# Editing a minibinder against a ribonuclease DRBM domain

The target is the DRBM domain of Ribonuclease 3 2 from Nostoc sp.

Target sequence: NYKAALQEWTQAQFKVLPEYRVVEINQANRTQERFAAEVWLHGNKLGEGKGRSIKAAEQAAAKVAFLAITP

Starting minibinder: SKNIIVVAKNLGGAEIRKLVEEKVKDAKSASEIYDVLKAISDELEDIVLKEAKEVKSVTINFDDSKEAQVVFMTIEYIDKDGKRGYQNIIVQVN

Folding the sequences together gives this model.
Amino acid sequence: NYKAALQEWTQAQFKVLPEYRVVEINQANRTQERFAAEVWLHGNKLGEGKGRSIKAAEQAAAKVAFLAITP
Amino acid sequence: SKNIIVVAKNLGGAEIRKLVEEKVKDAKSASEIYDVLKAISDELEDIVLKEAKEVKSVTINFDDSKEAQVVFMTIEYIDKDGKRGYQNIIVQVN
């Protein structure tokens, strides 16, 4: 679970929590990825992702961020 | 003595880490590292542009609290396939 992993890592290392920003992107077409999420830390956008649900989009964004910022 | 850790894992990351490590080796705080990264921002962007099509924005923020001494720099780029990417440069002082 990349949301949990990112939160644990950033809280341990920086004492800050990630912020997620989510929008619905396929209102007229409900066939595929409906939501887009961005994940932010200290005013810096670390990643983004899409999913069929808000949770899935957030997990995708968190995966990108986690892999990009961990040693 | 201070221990400085540099993370940069995307386009140009190895060259970026090498440059940043050299430029911040004597820094003692996140504030000093912030000033250094601002000063070399053009050079860091140029490293990304060796493989990226375009740089869209650069953001630098830092925390120099008792619990954390860290600088976050993000270079938003468009790669040669037209896809958006992020080079996150994280510099931590321990």

The structures and changes in binding described here are all computed predictions, not measurements.

## D63->E

The binder's D63, on its second strand, rests against the target's H42 and hydrogen-bonds to it. Which is predicted to bind more strongly, D63->E or the starting sequence?

Neither; they look equivalent. Glutamate keeps the negative charge and the same contacts, so its extra length seems to matter little. The start remains the parent sequence, the one that edits are made on.

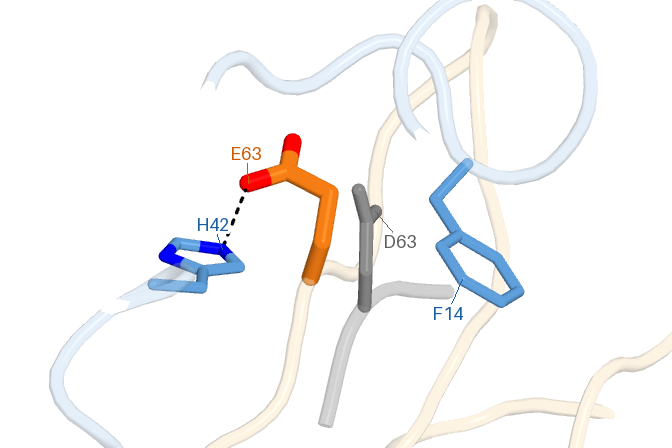
D63->E beside target F14 and H42, with the old side chain gray, the new one orange and target residues blue. The close-ups each come from a single predicted structure, whose polar contacts are dashed; some don't hold up in repeat predictions, and the text doesn't count them.

## K9->M

From a binder loop, K9 hydrogen-bonds to the backbone of target L67 and T70. How does K9->M change predicted affinity?

It probably lowers it. The variant cannot be placed on the target with confidence, but methionine lacks the amino group that lysine offers to backbone oxygens, a plausible cause.

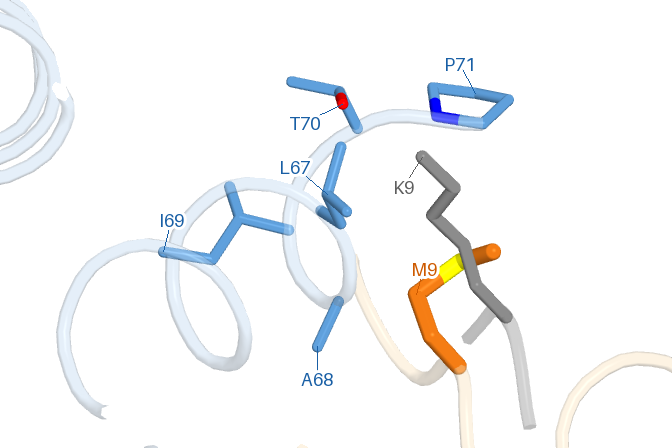
K9->M next to target residues L67 through P71.

## K9->R

Would the binder be expected to bind better or worse after K9->R, which puts another positive residue in place of the lysine bonded to target L67 and T70?

Worse, apparently. Where arginine would sit is uncertain. Charge alone seems insufficient, and its broad, flat tip may not fit where lysine's compact one does.

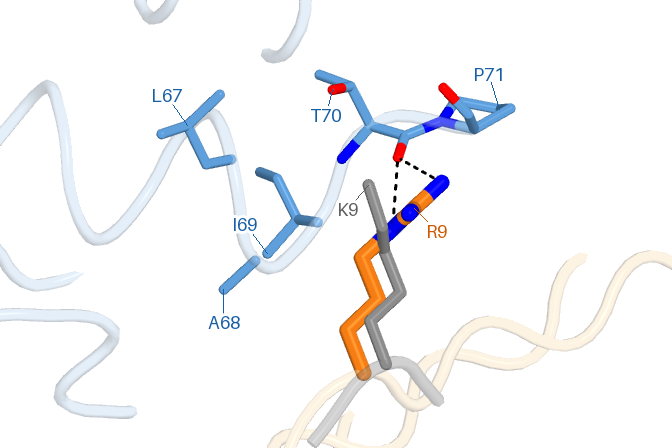
K9->R next to target residues L67 through P71.

## D63->E/Q92->S

This design lengthens binder D63, the partner of target H42, and shortens binder Q92, which lies against target F14 from the fourth strand. Briefly, what does the pair do to binding?

No effect is predicted, and the parent sequence stays. The new contacts are unclear, but since D63->E was also neutral alone, Q92's contact may be dispensable.

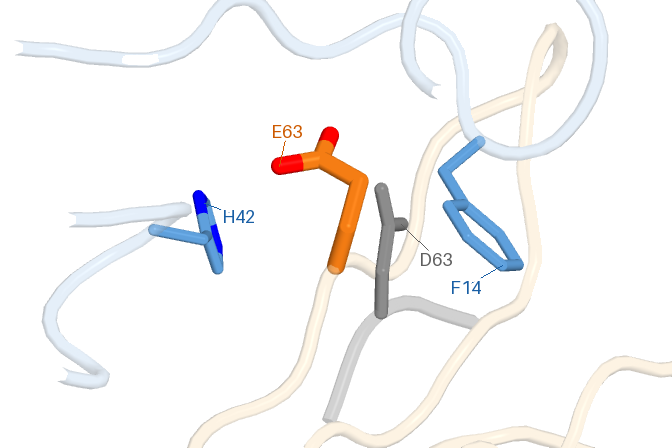
The D63->E edit of this pair, with target F14 and H42.

## D63->K

D63->K reverses the charge of the binder residue that hydrogen-bonds to target H42. Is that good or bad for binding?

Good, and the predicted gain is large. K63 still leans on H42 and now hydrogen-bonds to the backbone of target F14 and K15. Elsewhere, binder V7 gains contact with target P71, and binder F62 forms a backbone hydrogen bond to H42.

Target F14 and K15 lie where a helix gives way to a loop. Such helix ends expose backbone oxygens, which probably suit lysine's positive, hydrogen-donating tip far better than an acid. This design becomes the parent sequence.

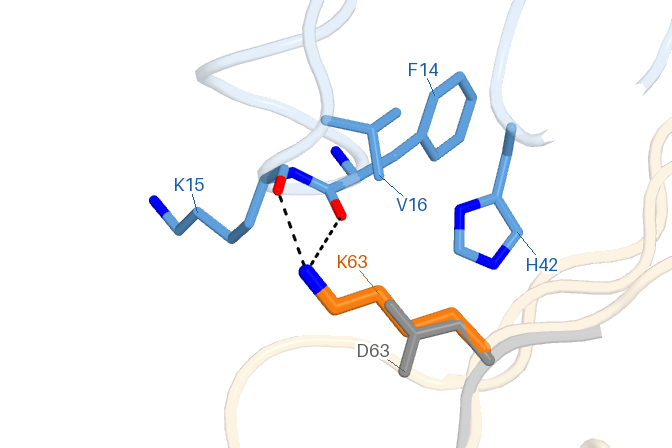
D63->K among target F14, K15, V16 and H42.

## F72->L/N88->L

On the binder's third strand, F72 touches target F14, L41, H42 and N44, with a backbone hydrogen bond to N44. On its fourth, N88 lies against target L46 and hydrogen-bonds to that residue's backbone. With leucine at both positions, does the binder become less sticky?

Yes, far less in the prediction, and no dependable bound arrangement emerges. Losing the broad aromatic ring, the polar amide or both could be responsible.

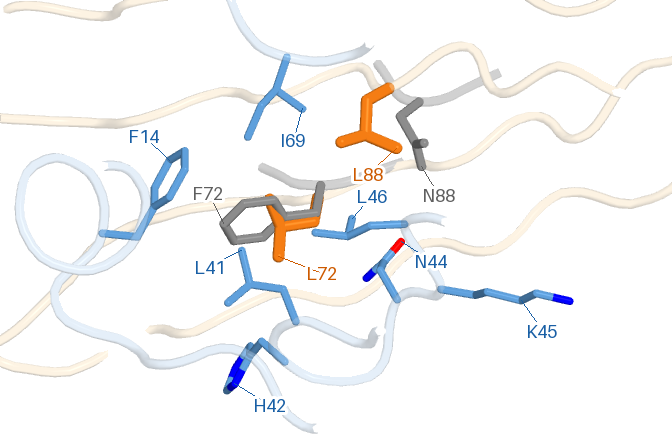
F72->L/N88->L with target F14, L41, H42, N44 and L46.

## A68->Y/M73->Q

Both edits fall on the binder's third strand, where A68 sits against target F14 and M73 only grazes target N44. Which should bind more strongly, this design or the parent sequence?

The parent sequence, by a wide predicted margin. The variant's contacts are unresolved. Tyrosine may be too bulky for alanine's place beside F14, though the loss of methionine could also disturb the binder's fold.

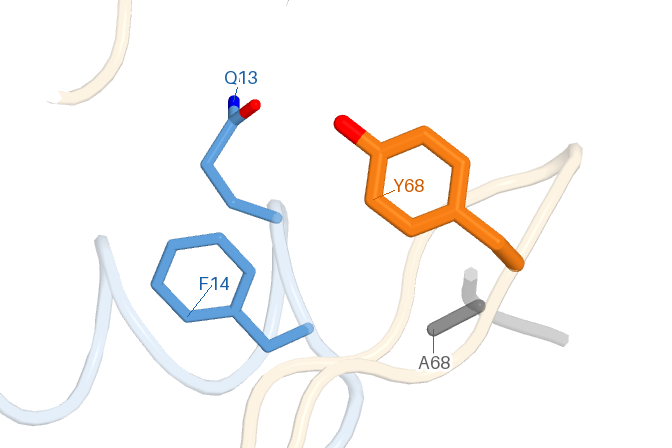
Binder A68->Y near target Q13 and F14, with the variant overlaid on the parent sequence's pose.

## N88->K

Binder N88 contacts target L46 and hydrogen-bonds to its backbone. What does N88->K do to modelled affinity?

It probably lowers it sharply. No trustworthy placement shows why, but a short amide that both donates and accepts hydrogen bonds may match this stretch of backbone in a way that a long, charged lysine cannot.

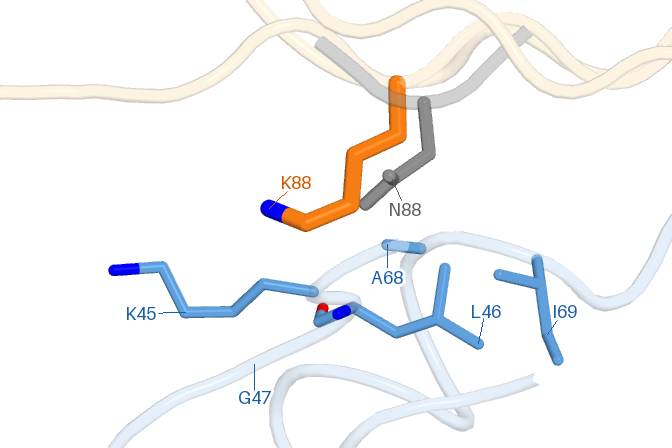
N88->K beside target K45, L46, G47, A68 and I69.

## K9->M/F72->A

In the parent sequence, binder K9 bonds to the backbone of target L67 and T70 and touches target L67 and A68. Binder F72 nestles among target F14, L41, H42 and N44. Would binding be better or worse after K9->M/F72->A?

Much worse, the prediction suggests, with the binder's position left uncertain. K9->M was already unfavorable alone, and removing the ring probably adds a hollow in the interface, although F72->A is not tested separately.

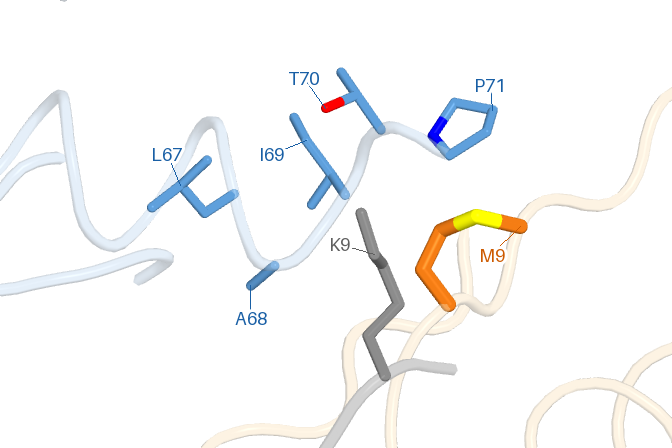
The K9->M edit of this pair, with target L67 through P71.

## A14->E/F62->K

Binder A14, in the first helix, has no lasting contact with the target. Binder F62, on the second strand, hydrogen-bonds to target H42 through its own backbone. In short, what does A14->E/F62->K do for binding?

It improves predicted binding, and both edits join the parent sequence. Binder E14 still makes no consistent contact and K62 keeps the same backbone bond, so the contacts do not explain the gain. Neither edit can take the credit alone.

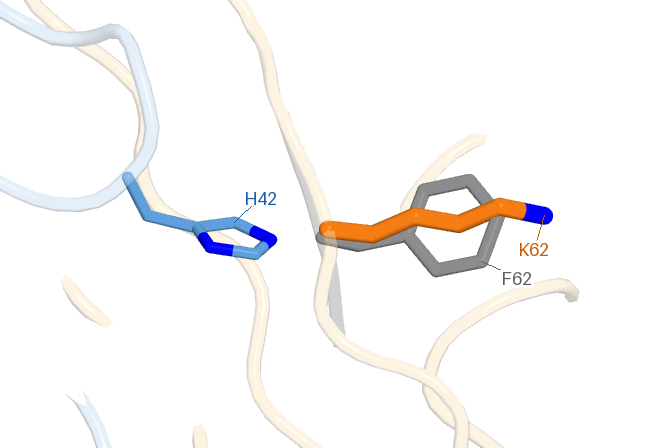
The F62->K edit of this pair, beside target H42.

## V7->F

V7, on the binder's first strand, rests on target I69 and P71. Is the larger hydrophobic side chain of V7->F good or bad for binding?

Bad, as modelled. F7 reaches target W9 and F14 and keeps P71, but leaves I69. Binder A68 shifts from target F14 to K15, and binder K63 loses its bond to the F14 backbone. Binder N88 picks up target I69 but loses its bond to the L46 backbone. The ring seems to make room for itself at the expense of hydrogen bonds elsewhere.

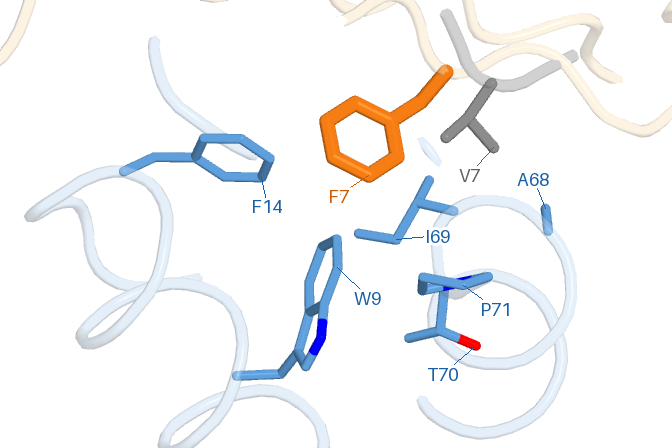
V7->F with target W9, F14, I69 and P71.

## T74->Q

Binder T74, on the third strand, touches target N44 and hydrogen-bonds to it. Does T74->Q loosen the binder's grip?

Yes, the predicted grip is much weaker. Q74 still touches N44 but bonds to the backbone of target K45 instead. Binder N61 loses its bond to N44, and binder T59 trades its backbone bond and packing there for a different hydrogen bond to N44.

New contacts from binder K9 to target P71 and binder Y86 to target K45 do not compensate. The longer side chain probably upsets a closely fitted network around N44.

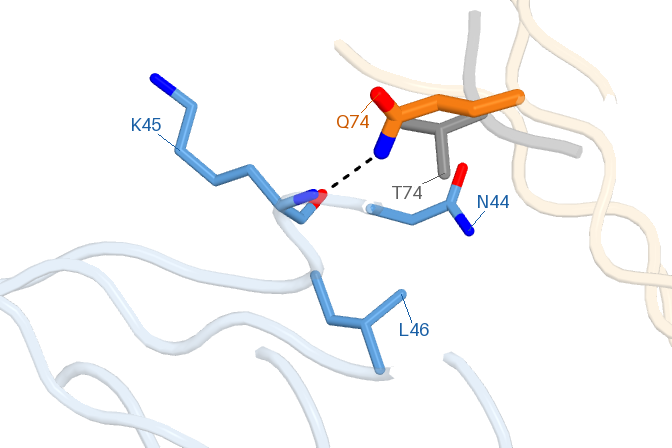
T74->Q alongside target N44, K45 and L46.

## I60->V

I60, on the binder's second strand, only brushes target N44. Ranked against the parent sequence, is I60->V the stronger or the weaker binder?

Neither; the predictions are about level. Valine brushes N44 just as lightly, so the missing carbon probably does little at the interface. The edit is not carried forward.

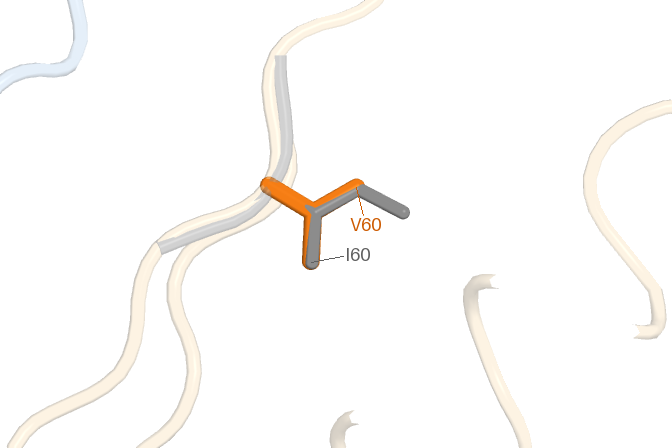
I60->V, with no target residue near enough to be drawn.

## K9->Y/Y86->Q

Binder K9 bonds to the backbone of target L67 and T70. Binder Y86, on the fourth strand, lies across target K45, G47 and E48 and hydrogen-bonds to E48. How does K9->Y/Y86->Q affect affinity?

Computed affinity falls steeply, and the new contacts cannot be assigned reliably. The earlier replacements of K9 make that edit a suspect, but losing the flat ring at binder position 86 may also contribute.

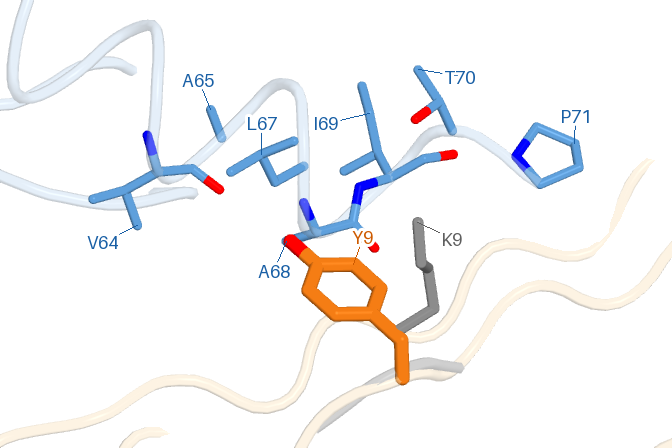
K9->Y near target V64, A65 and L67 through P71, with the variant overlaid on the parent sequence's pose.

## K9->E/R84->G

R84, on the binder's fourth strand, forms a salt bridge with target E48 while sitting near the like-charged target K45. This design removes that side chain and puts an acid at binder K9, the partner of target L67 and T70. Would it bind better or worse?

Far worse, according to the prediction, which settles on no clear binding arrangement. Glutamate cannot donate hydrogen bonds to backbone oxygens, while glycine gives up the salt bridge and may loosen the strand. Either could account for the drop.

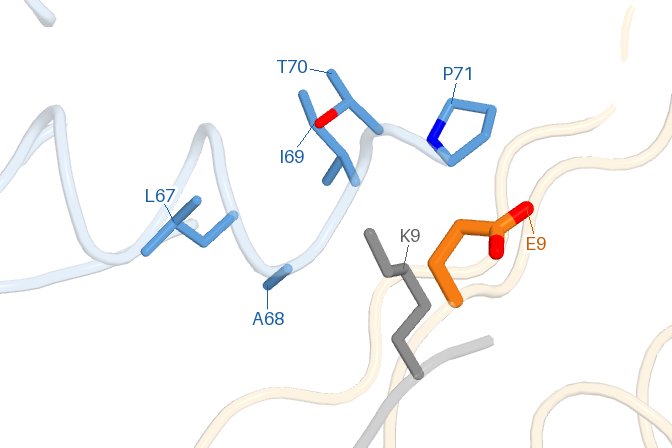
The K9->E edit of this pair, with target L67 through P71.

## K63->A

Binder K63 hydrogen-bonds to the backbone of target F14 and K15 and lies along target V16 and H42. Briefly, what does trimming it to alanine do?

It severely impairs predicted binding. A63 only skims F14 and H42, and a new contact between binder K9 and target P71 does not make up for it. This suggests that the earlier gain came from what lysine adds, beyond simply removing an acid.

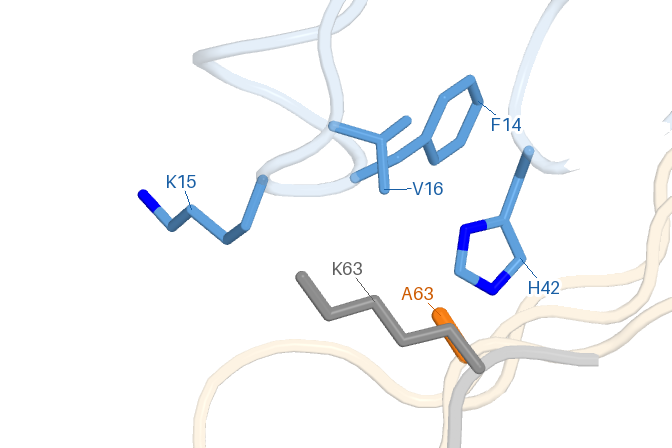
K63->A among target F14, K15, V16 and H42.

## Y86->F

Binder Y86 covers target K45, G47 and E48 and hydrogen-bonds to E48. Y86->F removes only its hydroxyl. Good or bad for binding?

Good, by prediction, and this design becomes the parent sequence. F86 gives up the hydrogen bond but keeps the packing and extends it to target L46. An exposed hydrogen bond competes with water and may be worth little, while the plain ring probably settles more closely on the target's strand.

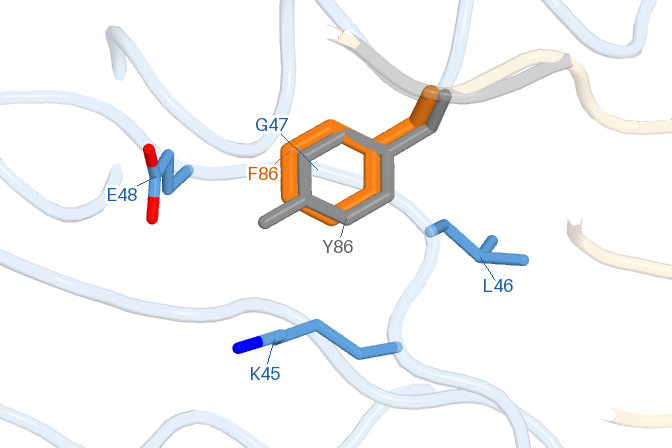
Y86->F against target K45, L46, G47 and E48.

## E43->K

E43, in the binder's second helix, makes no persistent contact with the target. Does reversing its charge with E43->K make the binder less sticky?

No, it is predicted to be about equally sticky. The lysine finds no regular partner on the target either, which probably explains the indifference. The parent sequence is unchanged.

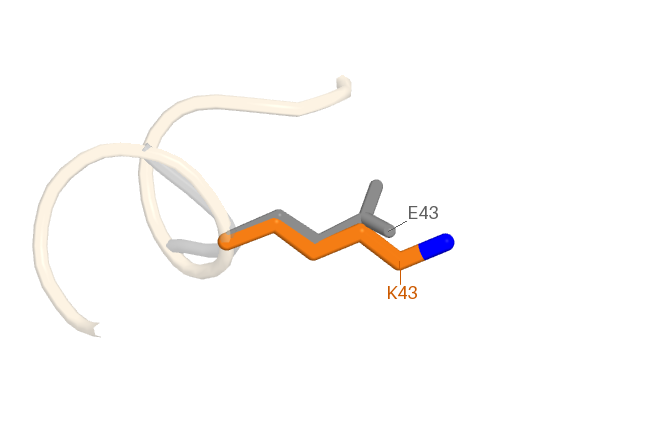
E43->K, with no target residue close enough to be shown.

## The resulting design

The best design carries A14->E/F62->K/D63->K/Y86->F. It is predicted to bind far better than the start, and its interface is modelled with confidence.

Final sequence: SKNIIVVAKNLGGEEIRKLVEEKVKDAKSASEIYDVLKAISDELEDIVLKEAKEVKSVTINKKDSKEAQVVFMTIEYIDKDGKRGFQNIIVQVN

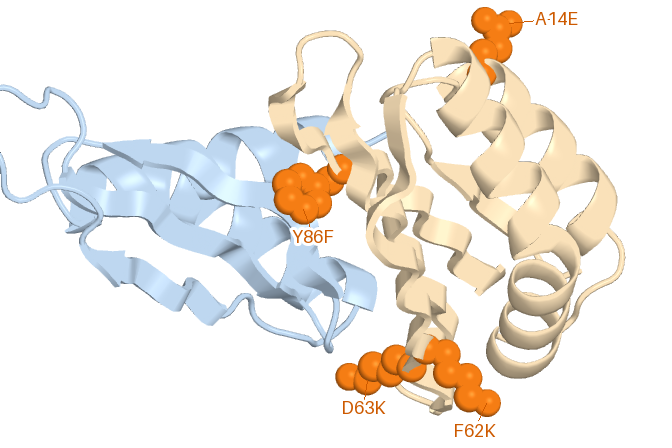
The final complex, with the target pale blue, the binder pale orange and the side chains that differ from the start as orange spheres.

## What this target wants from a binder

The predictions favor lysines that reach the target's backbone where helices end. Binder K63 serves target F14 and K15, and it outperforms aspartate and alanine by a wide margin. Binder K9 serves target L67 and T70, where neither methionine nor arginine matches it.

Along the target's N44 to E48 strand, they favor short polar side chains and a flat hydrophobic ring. Binder T59, N61 and T74 surround target N44, binder N88 meets the L46 backbone, and phenylalanine does better than tyrosine at binder position 86. Around target F14, the modelled interface uses a nonpolar patch of binder A68, V70, F72 and I90. Keeping that alanine small, F72 aromatic and binder R84 paired with target E48 looks prudent, though the evidence comes only from paired edits.

The predictions argue against phenylalanine at binder position 7, glutamine at 74 and lysine at 88, all larger than the residues they replace. New contacts deserve particular caution when they cost existing hydrogen bonds to target F14, N44 or L46.